Mutating a nanobody against a bacterial anti-sigma factor antagonist

Target, a bacterial anti-sigma factor antagonist: MEATYKINKNELTIKFIGQITGTEGAHFTEECEKILGLHYSKIFLDMSYVPSMNSSAIGDLIRLHKSLISEQRSLVISGIHENLNQAFFSIHLDKILNIHKLA

Starting nanobody, numbered sequentially like the target: EVQLVESGGGLVQPGGSLRLSCAASGRTFSLYAMAWFRQAPGQEREFVAGISRSGSTTLYADSVRGRFTNSRDNSKNTLYLQMNSLRAEDTAVYYCAAFKASASVTVASPELMEYWGQGTLVTVSS

Co-folded model of the target and the binder:
Amino acid sequence: MEATYKINKNELTIKFIGQITGTEGAHFTEECEKILGLHYSKIFLDMSYVPSMNSSAIGDLIRLHKSLISEQRSLVISGIHENLNQAFFSIHLDKILNIHKLA
Amino acid sequence: EVQLVESGGGLVQPGGSLRLSCAASGRTFSLYAMAWFRQAPGQEREFVAGISRSGSTTLYADSVRGRFTNSRDNSKNTLYLQMNSLRAEDTAVYYCAAFKASASVTVASPELMEYWGQGTLVTVSS
């Protein structure tokens, strides 16, 4: 799993590349904690190149979303890999998370 | 807690080469993603190159891709920028910067950087 952090007009964007399974799940936990601590009000995750996530990482993502909401901050998944989107839909994450699909 | 000192700047003709170094001291260098930024007079500081804490992932601005090589030696606590095929528009003060990160993270925005060097001047002029 690779990640790139970038700021555009006080909006934080993180682009993830690669699967988030095994040891990459522990790195994702660390990234979620870092994102929360950076205190930007609008967070965009580009997951267009993330084909899969394990259940622990999905849990971390949900916790990040809820923590941001509790601080009046927002999380948007600005891009999502088709395989990951299908997995999220099957467990109804599309009803919880703000997910934008690429056309 | 991390002190960064750039060196290797100077005057060079167009088409020439320079190698910049950034020596780190204090906290463990290997815990930091590193980046080079540059600032020309009257301009905002712009991203040049980024590198993950292990050196396995690199990112370059489009204006320098193929001409500049960012590298690091964690055993020497040193970050490098090899600059080839230099142009007049590369004239700037070059800064190294650090961001504490997990293994494969790069950072491309100066607002996120935690530590900065003082800069080294590169002048490309005939």

All structures here are computed rather than measured, so read every effect on binding as a prediction.

1. Suppose someone swaps A108M and S109F into the nanobody. Is that an upgrade for binding? Prediction: No, a large downgrade, with no reliable bound structure. In the starting design, CDR3 residue Ala108 pairs backbones with the target's Tyr5, while Ser109 touches target Lys6 and Ile7 and hydrogen-bonds to the Ile7 backbone. Phenylalanine lacks that hydroxyl, and either larger side chain may crowd the target's strand. The starting design remains the template, the best so far.

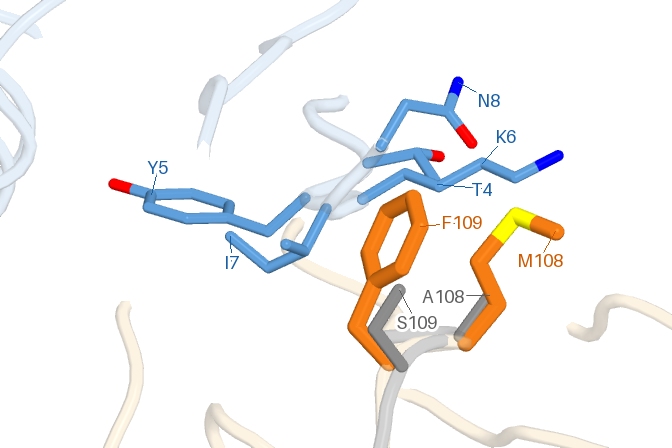
A108M and S109F overlaid on the template's pose near target Tyr5, Lys6 and Ile7, with old side chains gray, new ones orange and target residues blue. These views use one predicted model apiece and draw its polar contacts as dashes; the text goes by what most predictions agree on, which may be fewer bonds.

2. Are L59I and L112P likely to hurt the interaction? Prediction: Yes, badly, and no convincing complex forms. Leu59 in CDR2 only grazes the target's Thr4, but Leu112 in CDR3 nestles among target Tyr5, Ile7, Leu12, Leu38 and Tyr40. Proline is the likelier culprit, since it reaches less far into this hydrophobic patch and constrains the backbone.

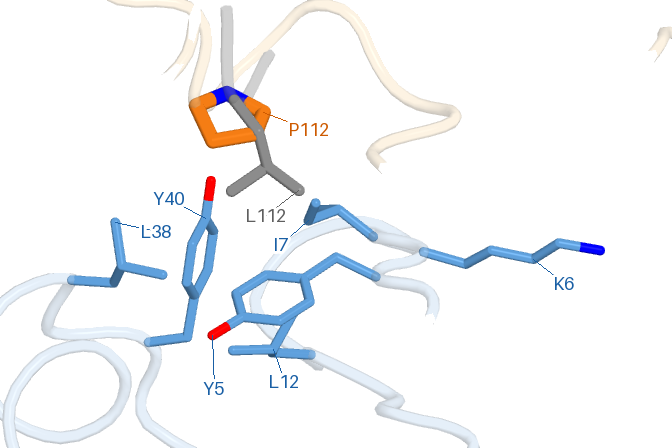
L112P beside target Tyr5, Ile7, Leu12, Leu38 and Tyr40.

3. After V107E and L112F, does the binder attach better than before? Prediction: No, it attaches far less well, without a dependable pose. The template's Val107 lies against the target's Tyr5, where glutamate would put a charge in place of a nonpolar contact. Phenylalanine keeps position 112 hydrophobic, but its rigid ring may not fit where leucine does.

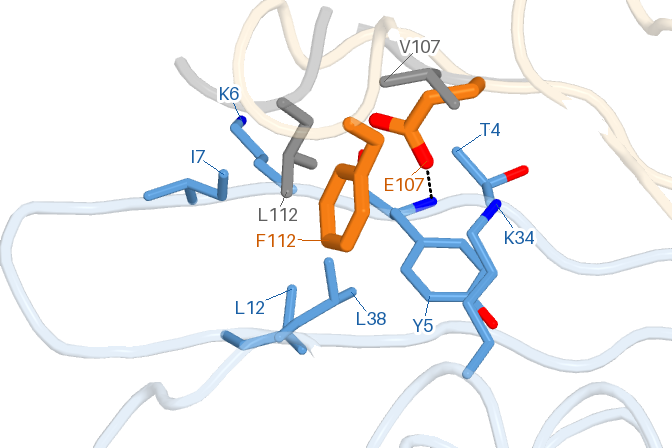
V107E and L112F near target Tyr5, Ile7, Leu12 and Leu38.

4. What happens to binding in the T106V, A108V variant? Prediction: It likely goes up. Position 106 loses its hydrogen bond to the target's Thr4 but keeps its backbone bonds to target Ala3 and Tyr5. Val108 also stays paired with Tyr5 and adds contact with target Lys6. Valine favors an extended backbone, so the two may steady this strand-like pairing. This variant becomes the template.

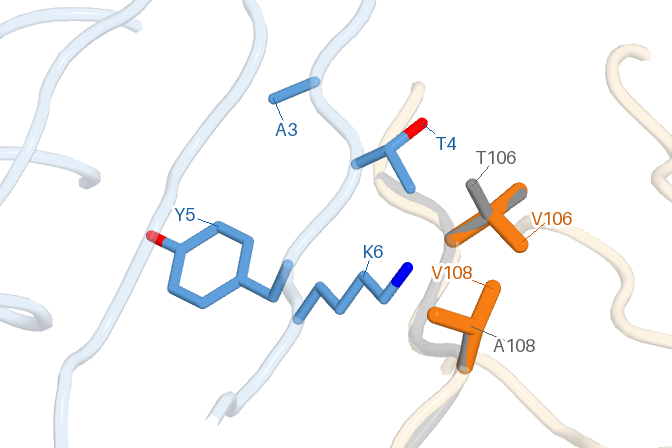
T106V and A108V along target Ala3, Thr4, Tyr5 and Lys6.

5. Suppose L59V and E114D go in. Is that an upgrade? Prediction: No, a downgrade. Glu114 in CDR3 forms a salt bridge with the target's Lys34, and aspartate, one carbon shorter, apparently cannot reach it. Val59 gives up a faint touch on target Thr4. Nanobody Val108 picks up Thr4, but Val107 loses target Tyr5. The template stays.

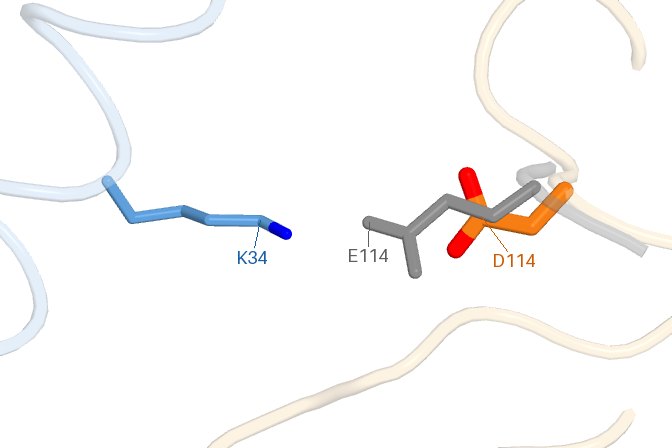
E114D and target Lys34.

6. Are T57S and K100R likely to hurt the interaction? Prediction: No, they should actually help. In CDR2, Ser57 hydrogen-bonds to the target's Glu2, which threonine only rested against. In CDR3, Arg100 keeps the backbone hydrogen bond to target Lys34. Nearby, nanobody Ser102 gains a hydrogen bond to target Glu30, and Ala103 gains packing and a backbone bond with target Glu31. These added polar contacts may explain the gain, though neither mutation is tested alone. Both enter the template.

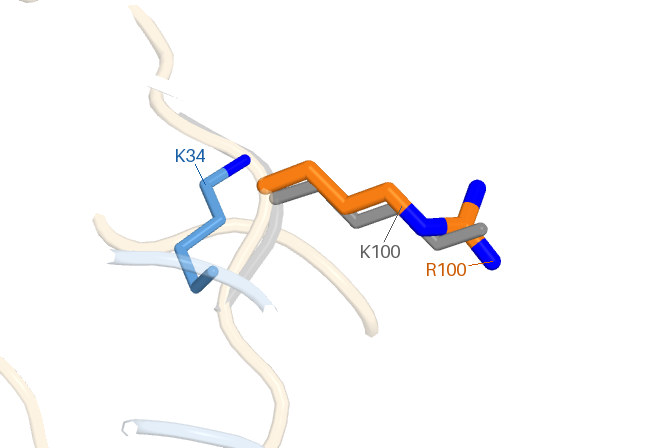
K100R and target Lys34.

7. With A103P and S104N, does the binder attach better? Prediction: No, about as before. Pro103 still touches the target's His27 but, having no backbone NH, loses alanine's bond to target Glu31, along with the packing there. Nanobody Ser102 loses its bond to target Glu30. Asn104 does what serine did, touching target Glu2 and pairing backbones with Ala3. A stiffer loop might offset the losses. The template is unchanged.

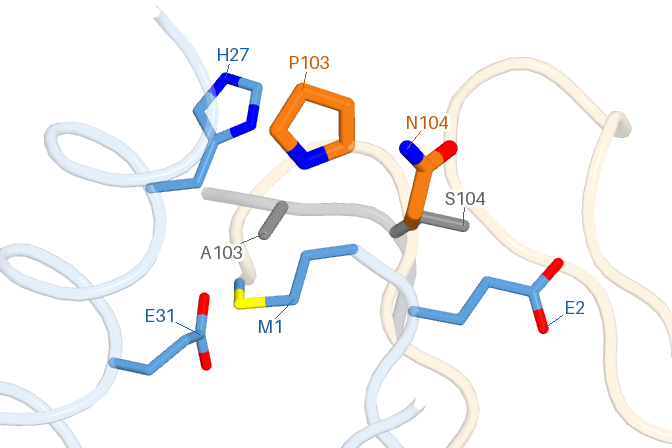
A103P and S104N near target Glu2, His27 and Glu31.

8. What happens to binding when R53G and T58I accompany A103P and S104N? Prediction: It likely goes up. Positions 103 and 104 behave as in the previous variant. Nanobody Phe99 gains contact with target Leu38, Ser102 with His27, and Val105 with Glu31, while Ser57 loses its bond to target Glu2 and Ser102 lets go of Glu30. The comparison with variant 7 points to the CDR2 pair, yet neither position contacts the target steadily before or after, so the effect is presumably indirect. All four mutations join the template.

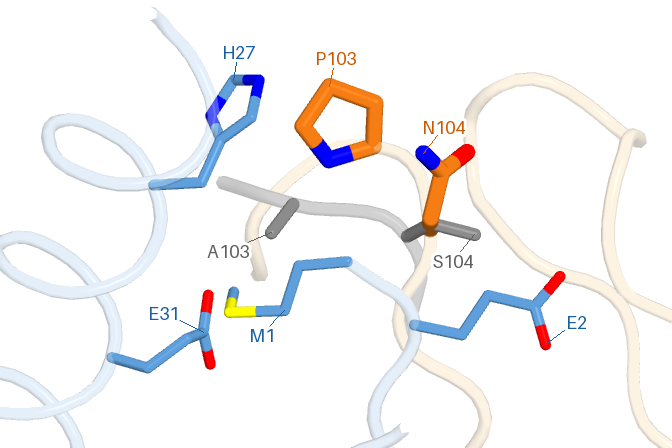
A103P and S104N with target Glu2, His27 and Glu31.

9. Suppose someone introduces F99W, V108L, S109N and L112V. Is that an upgrade? Prediction: No, a steep downgrade, and the docking becomes uncertain. The template's Phe99 lies against target Tyr5, Lys34 and Leu38, where tryptophan may be too large, while valine may underfill the Leu112 site. Leu108 and Asn109 add bulk beside target Lys6. Any of these could be responsible.

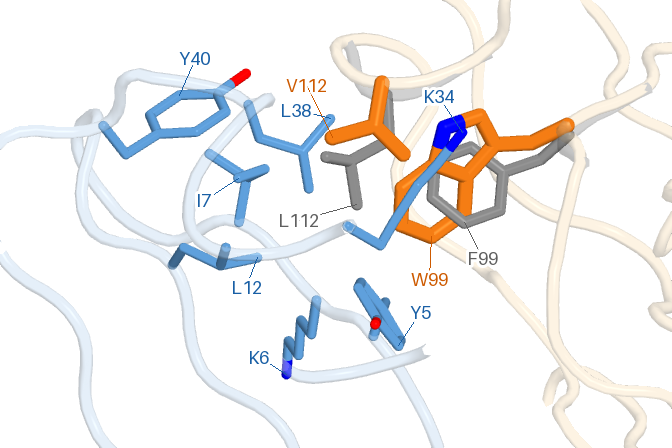
F99W and L112V overlaid on the template's pose near target Tyr5, Ile7, Lys34 and Leu38.

10. Are S102A and V107L likely to hurt the interaction? Prediction: Yes, severely, leaving no trustworthy pose. The template's Ser102 touches the target's His27 and bonds to Glu31 through both backbone and side chain, and alanine removes the hydroxyl. Leucine at 107 is longer than valine and less inclined to form a strand, which may disturb the fit against target Tyr5.

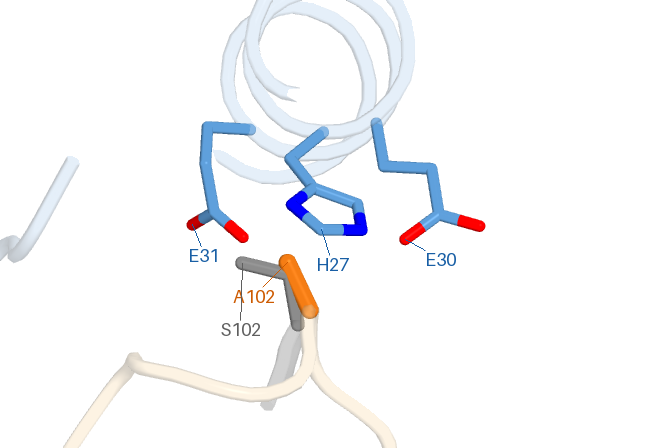
S102A beside target His27, Glu30 and Glu31.

11. After S57N, V105Y, V106S and L112F, does the binder attach better? Prediction: No, far less well, with no clear binding position. The template's Ser57 now only brushes target Glu2, so the CDR3 mutations look more consequential. Tyrosine may crowd Val105's place against target Tyr5 and Glu31, serine may loosen the backbone pairing at 106, and phenylalanine again replaces the well-surrounded Leu112.

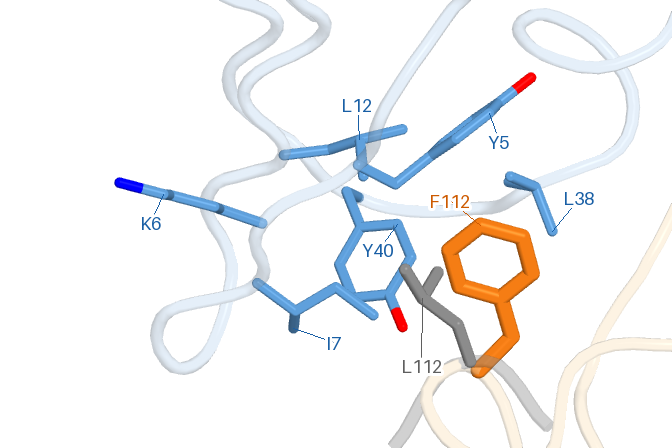
L112F among target Tyr5, Ile7, Leu12, Leu38 and Tyr40.

12. What happens to binding in the A101K, L112W variant? Prediction: It likely drops sharply, and the complex is poorly defined. Ala101 in CDR3 has only a glancing contact with the target's Glu31. Lysine could in principle pair with that acid, but no benefit shows. Tryptophan is probably too bulky for the patch that holds nanobody Leu112.

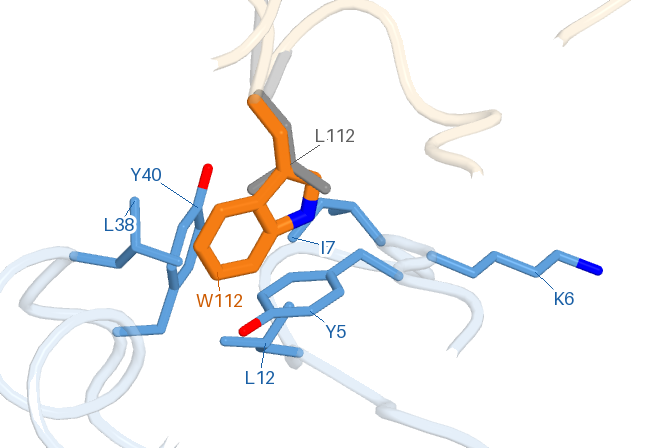
L112W overlaid on the template's pose near target Tyr5, Ile7, Leu12, Leu38 and Tyr40.

13. Suppose S57D and F99T are swapped in. Is that an upgrade? Prediction: No, a major downgrade, with no credible pose. Threonine is likely too small to span target Tyr5, Lys34 and Leu38 as the Phe99 ring does. Aspartate at 57 would also bring a negative charge near the target's Glu2.

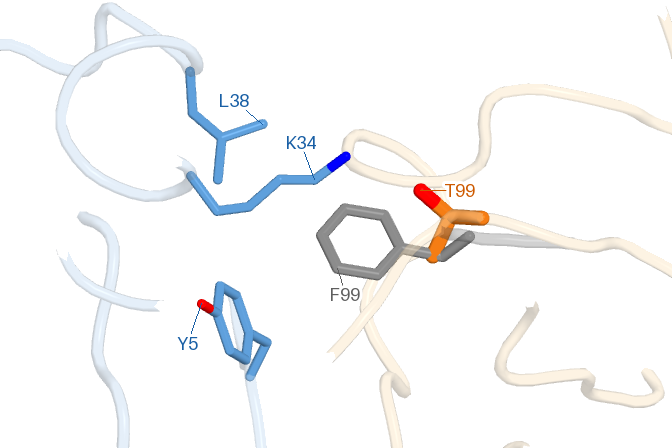
F99T overlaid on the template's pose beside target Tyr5, Lys34 and Leu38.

14. Are S57L and S102E likely to hurt the interaction? Prediction: Yes, greatly, although a complex is still modeled. Leu57 makes fuller contact with the target's Glu2. Glu102 bonds to target His27 and presses against Glu30 and Glu31, but it loses serine's bonds to Glu31 and sits close to the like charge of Glu30. Nanobody Pro103 also comes off His27, and Val105 off Glu31. This acidic helix face seems a poor place for another acid.

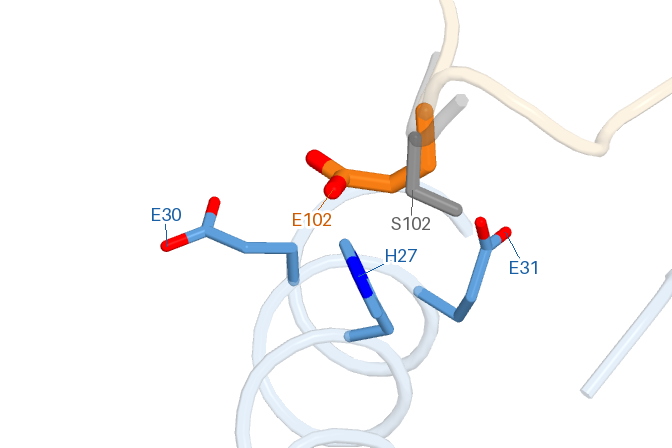
S102E near target His27, Glu30 and Glu31.

15. With L59Q, F99E, S102N and V108Y, does the binder attach better? Prediction: No, much less well, and its placement is unresolved. Glutamate removes the ring that covers target Tyr5 and Leu38, and asparagine may not reproduce serine's short bond to target Glu31. Tyrosine adds considerable bulk beside target Lys6, while position 59 has little contact to lose. The individual effects cannot be separated.

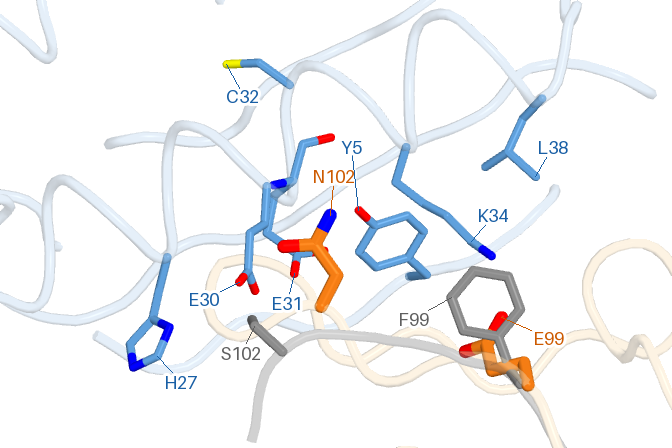
F99E and S102N overlaid on the template's pose near target Tyr5, His27, Glu31, Lys34 and Leu38.

16. What happens to binding with N104T, V105R, V107H and S109N? Prediction: It likely falls a long way, with no settled pose. All four lie in the stretch of CDR3 that follows the target's strand from Glu2 to Ile7. Arginine and histidine put larger, polar groups where two valines meet target Tyr5. Asparagine may miss serine's bond to the target's Ile7 backbone, and the part played by Thr104 is unclear.

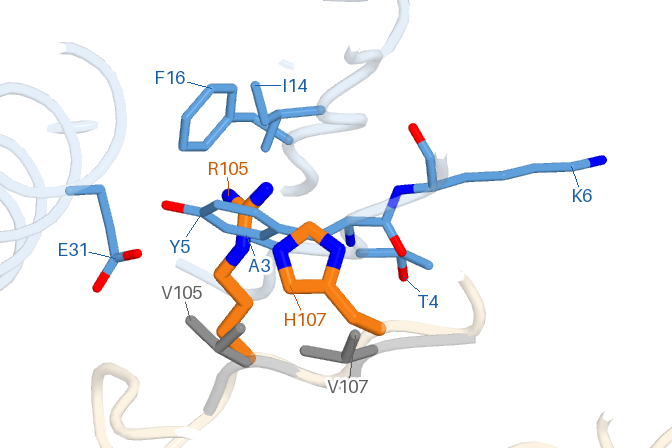
V105R and V107H overlaid on the template's pose near target Ala3, Tyr5 and Glu31.

17. Suppose someone makes V108Y and L112F. Is that an upgrade? Prediction: No, a large downgrade, again without a reliable complex. The template's Val108 and Leu112 both touch the target's Lys6, and two aromatic rings may overfill this region. Each mutation also appears in earlier losing variants, though never alone.

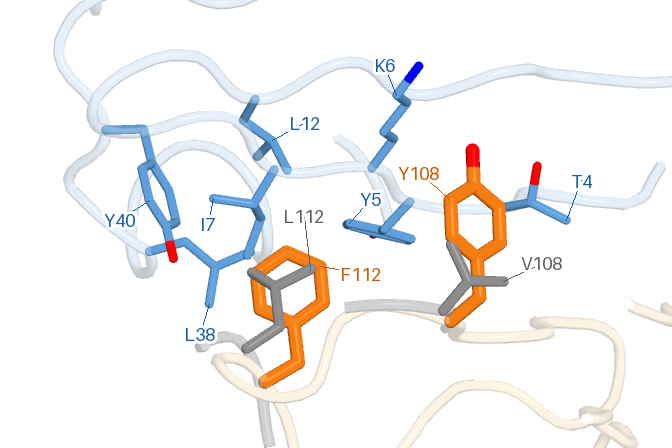
V108Y and L112F near target Tyr5, Lys6, Ile7 and Leu38.

18. Are V107Y and V108T likely to hurt the interaction? Prediction: Yes, badly, despite new hydrogen bonds. Tyr107 stays on the target's Tyr5 and bonds to Lys34, Thr108 adds a bond to the Tyr5 backbone, and Ser102 regains its bond to target Glu30. However, nanobody Phe99 loses Tyr5 and Leu38, and positions 108 and 109 no longer rest on target Lys6. The new ring may displace Phe99, sacrificing packing that the polar contacts do not repay.

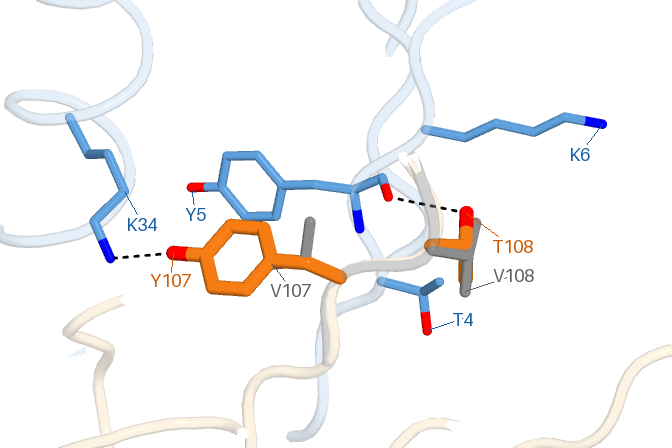
V107Y and V108T near target Tyr5, Lys6 and Lys34.

The best design is variant 8, which carries R53G, T57S, T58I, K100R, A103P, S104N, T106V and A108V. Its interface is confidently modeled, and it is predicted to bind far better than the start.

Final nanobody: EVQLVESGGGLVQPGGSLRLSCAASGRTFSLYAMAWFRQAPGQEREFVAGISGSGSSILYADSVRGRFTNSRDNSKNTLYLQMNSLRAEDTAVYYCAAFRASPNVVVVSPELMEYWGQGTLVTVSS

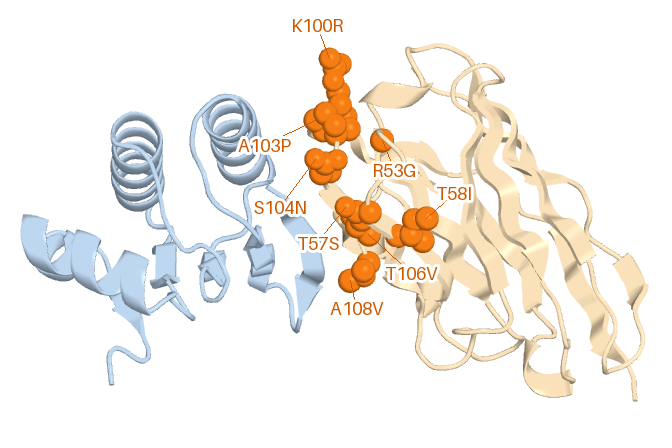
The final complex, with the target pale blue, the binder pale orange and side chains that differ from the start as orange spheres.

What does this target want from a binder? The predictions favor a CDR3 that pairs backbones with target Ala3 and Tyr5 through positions 104, 106 and 108, with compact valines from 105 to 108. They favor leucine at 112 for the patch of target Tyr5, Ile7, Leu12, Leu38 and Tyr40, and phenylalanine at 99 across target Tyr5, Lys34 and Leu38.

Around that core, they favor small hydroxyl side chains, with Ser102 bonding to target Glu31 and Ser109 to the target's Ile7 backbone. The target's Lys34 is met by the backbone of binder residue 100 and by a glutamate at 114, long enough for a salt bridge.

Because the mutations always come in groups, the cautions for individual positions are inferences. The predictions argue against resizing binder residues 99 or 112, putting bulky or charged side chains along 105 to 109, shortening Glu114, adding an acid near target Glu30, or trading hydrophobic packing for extra hydrogen bonds.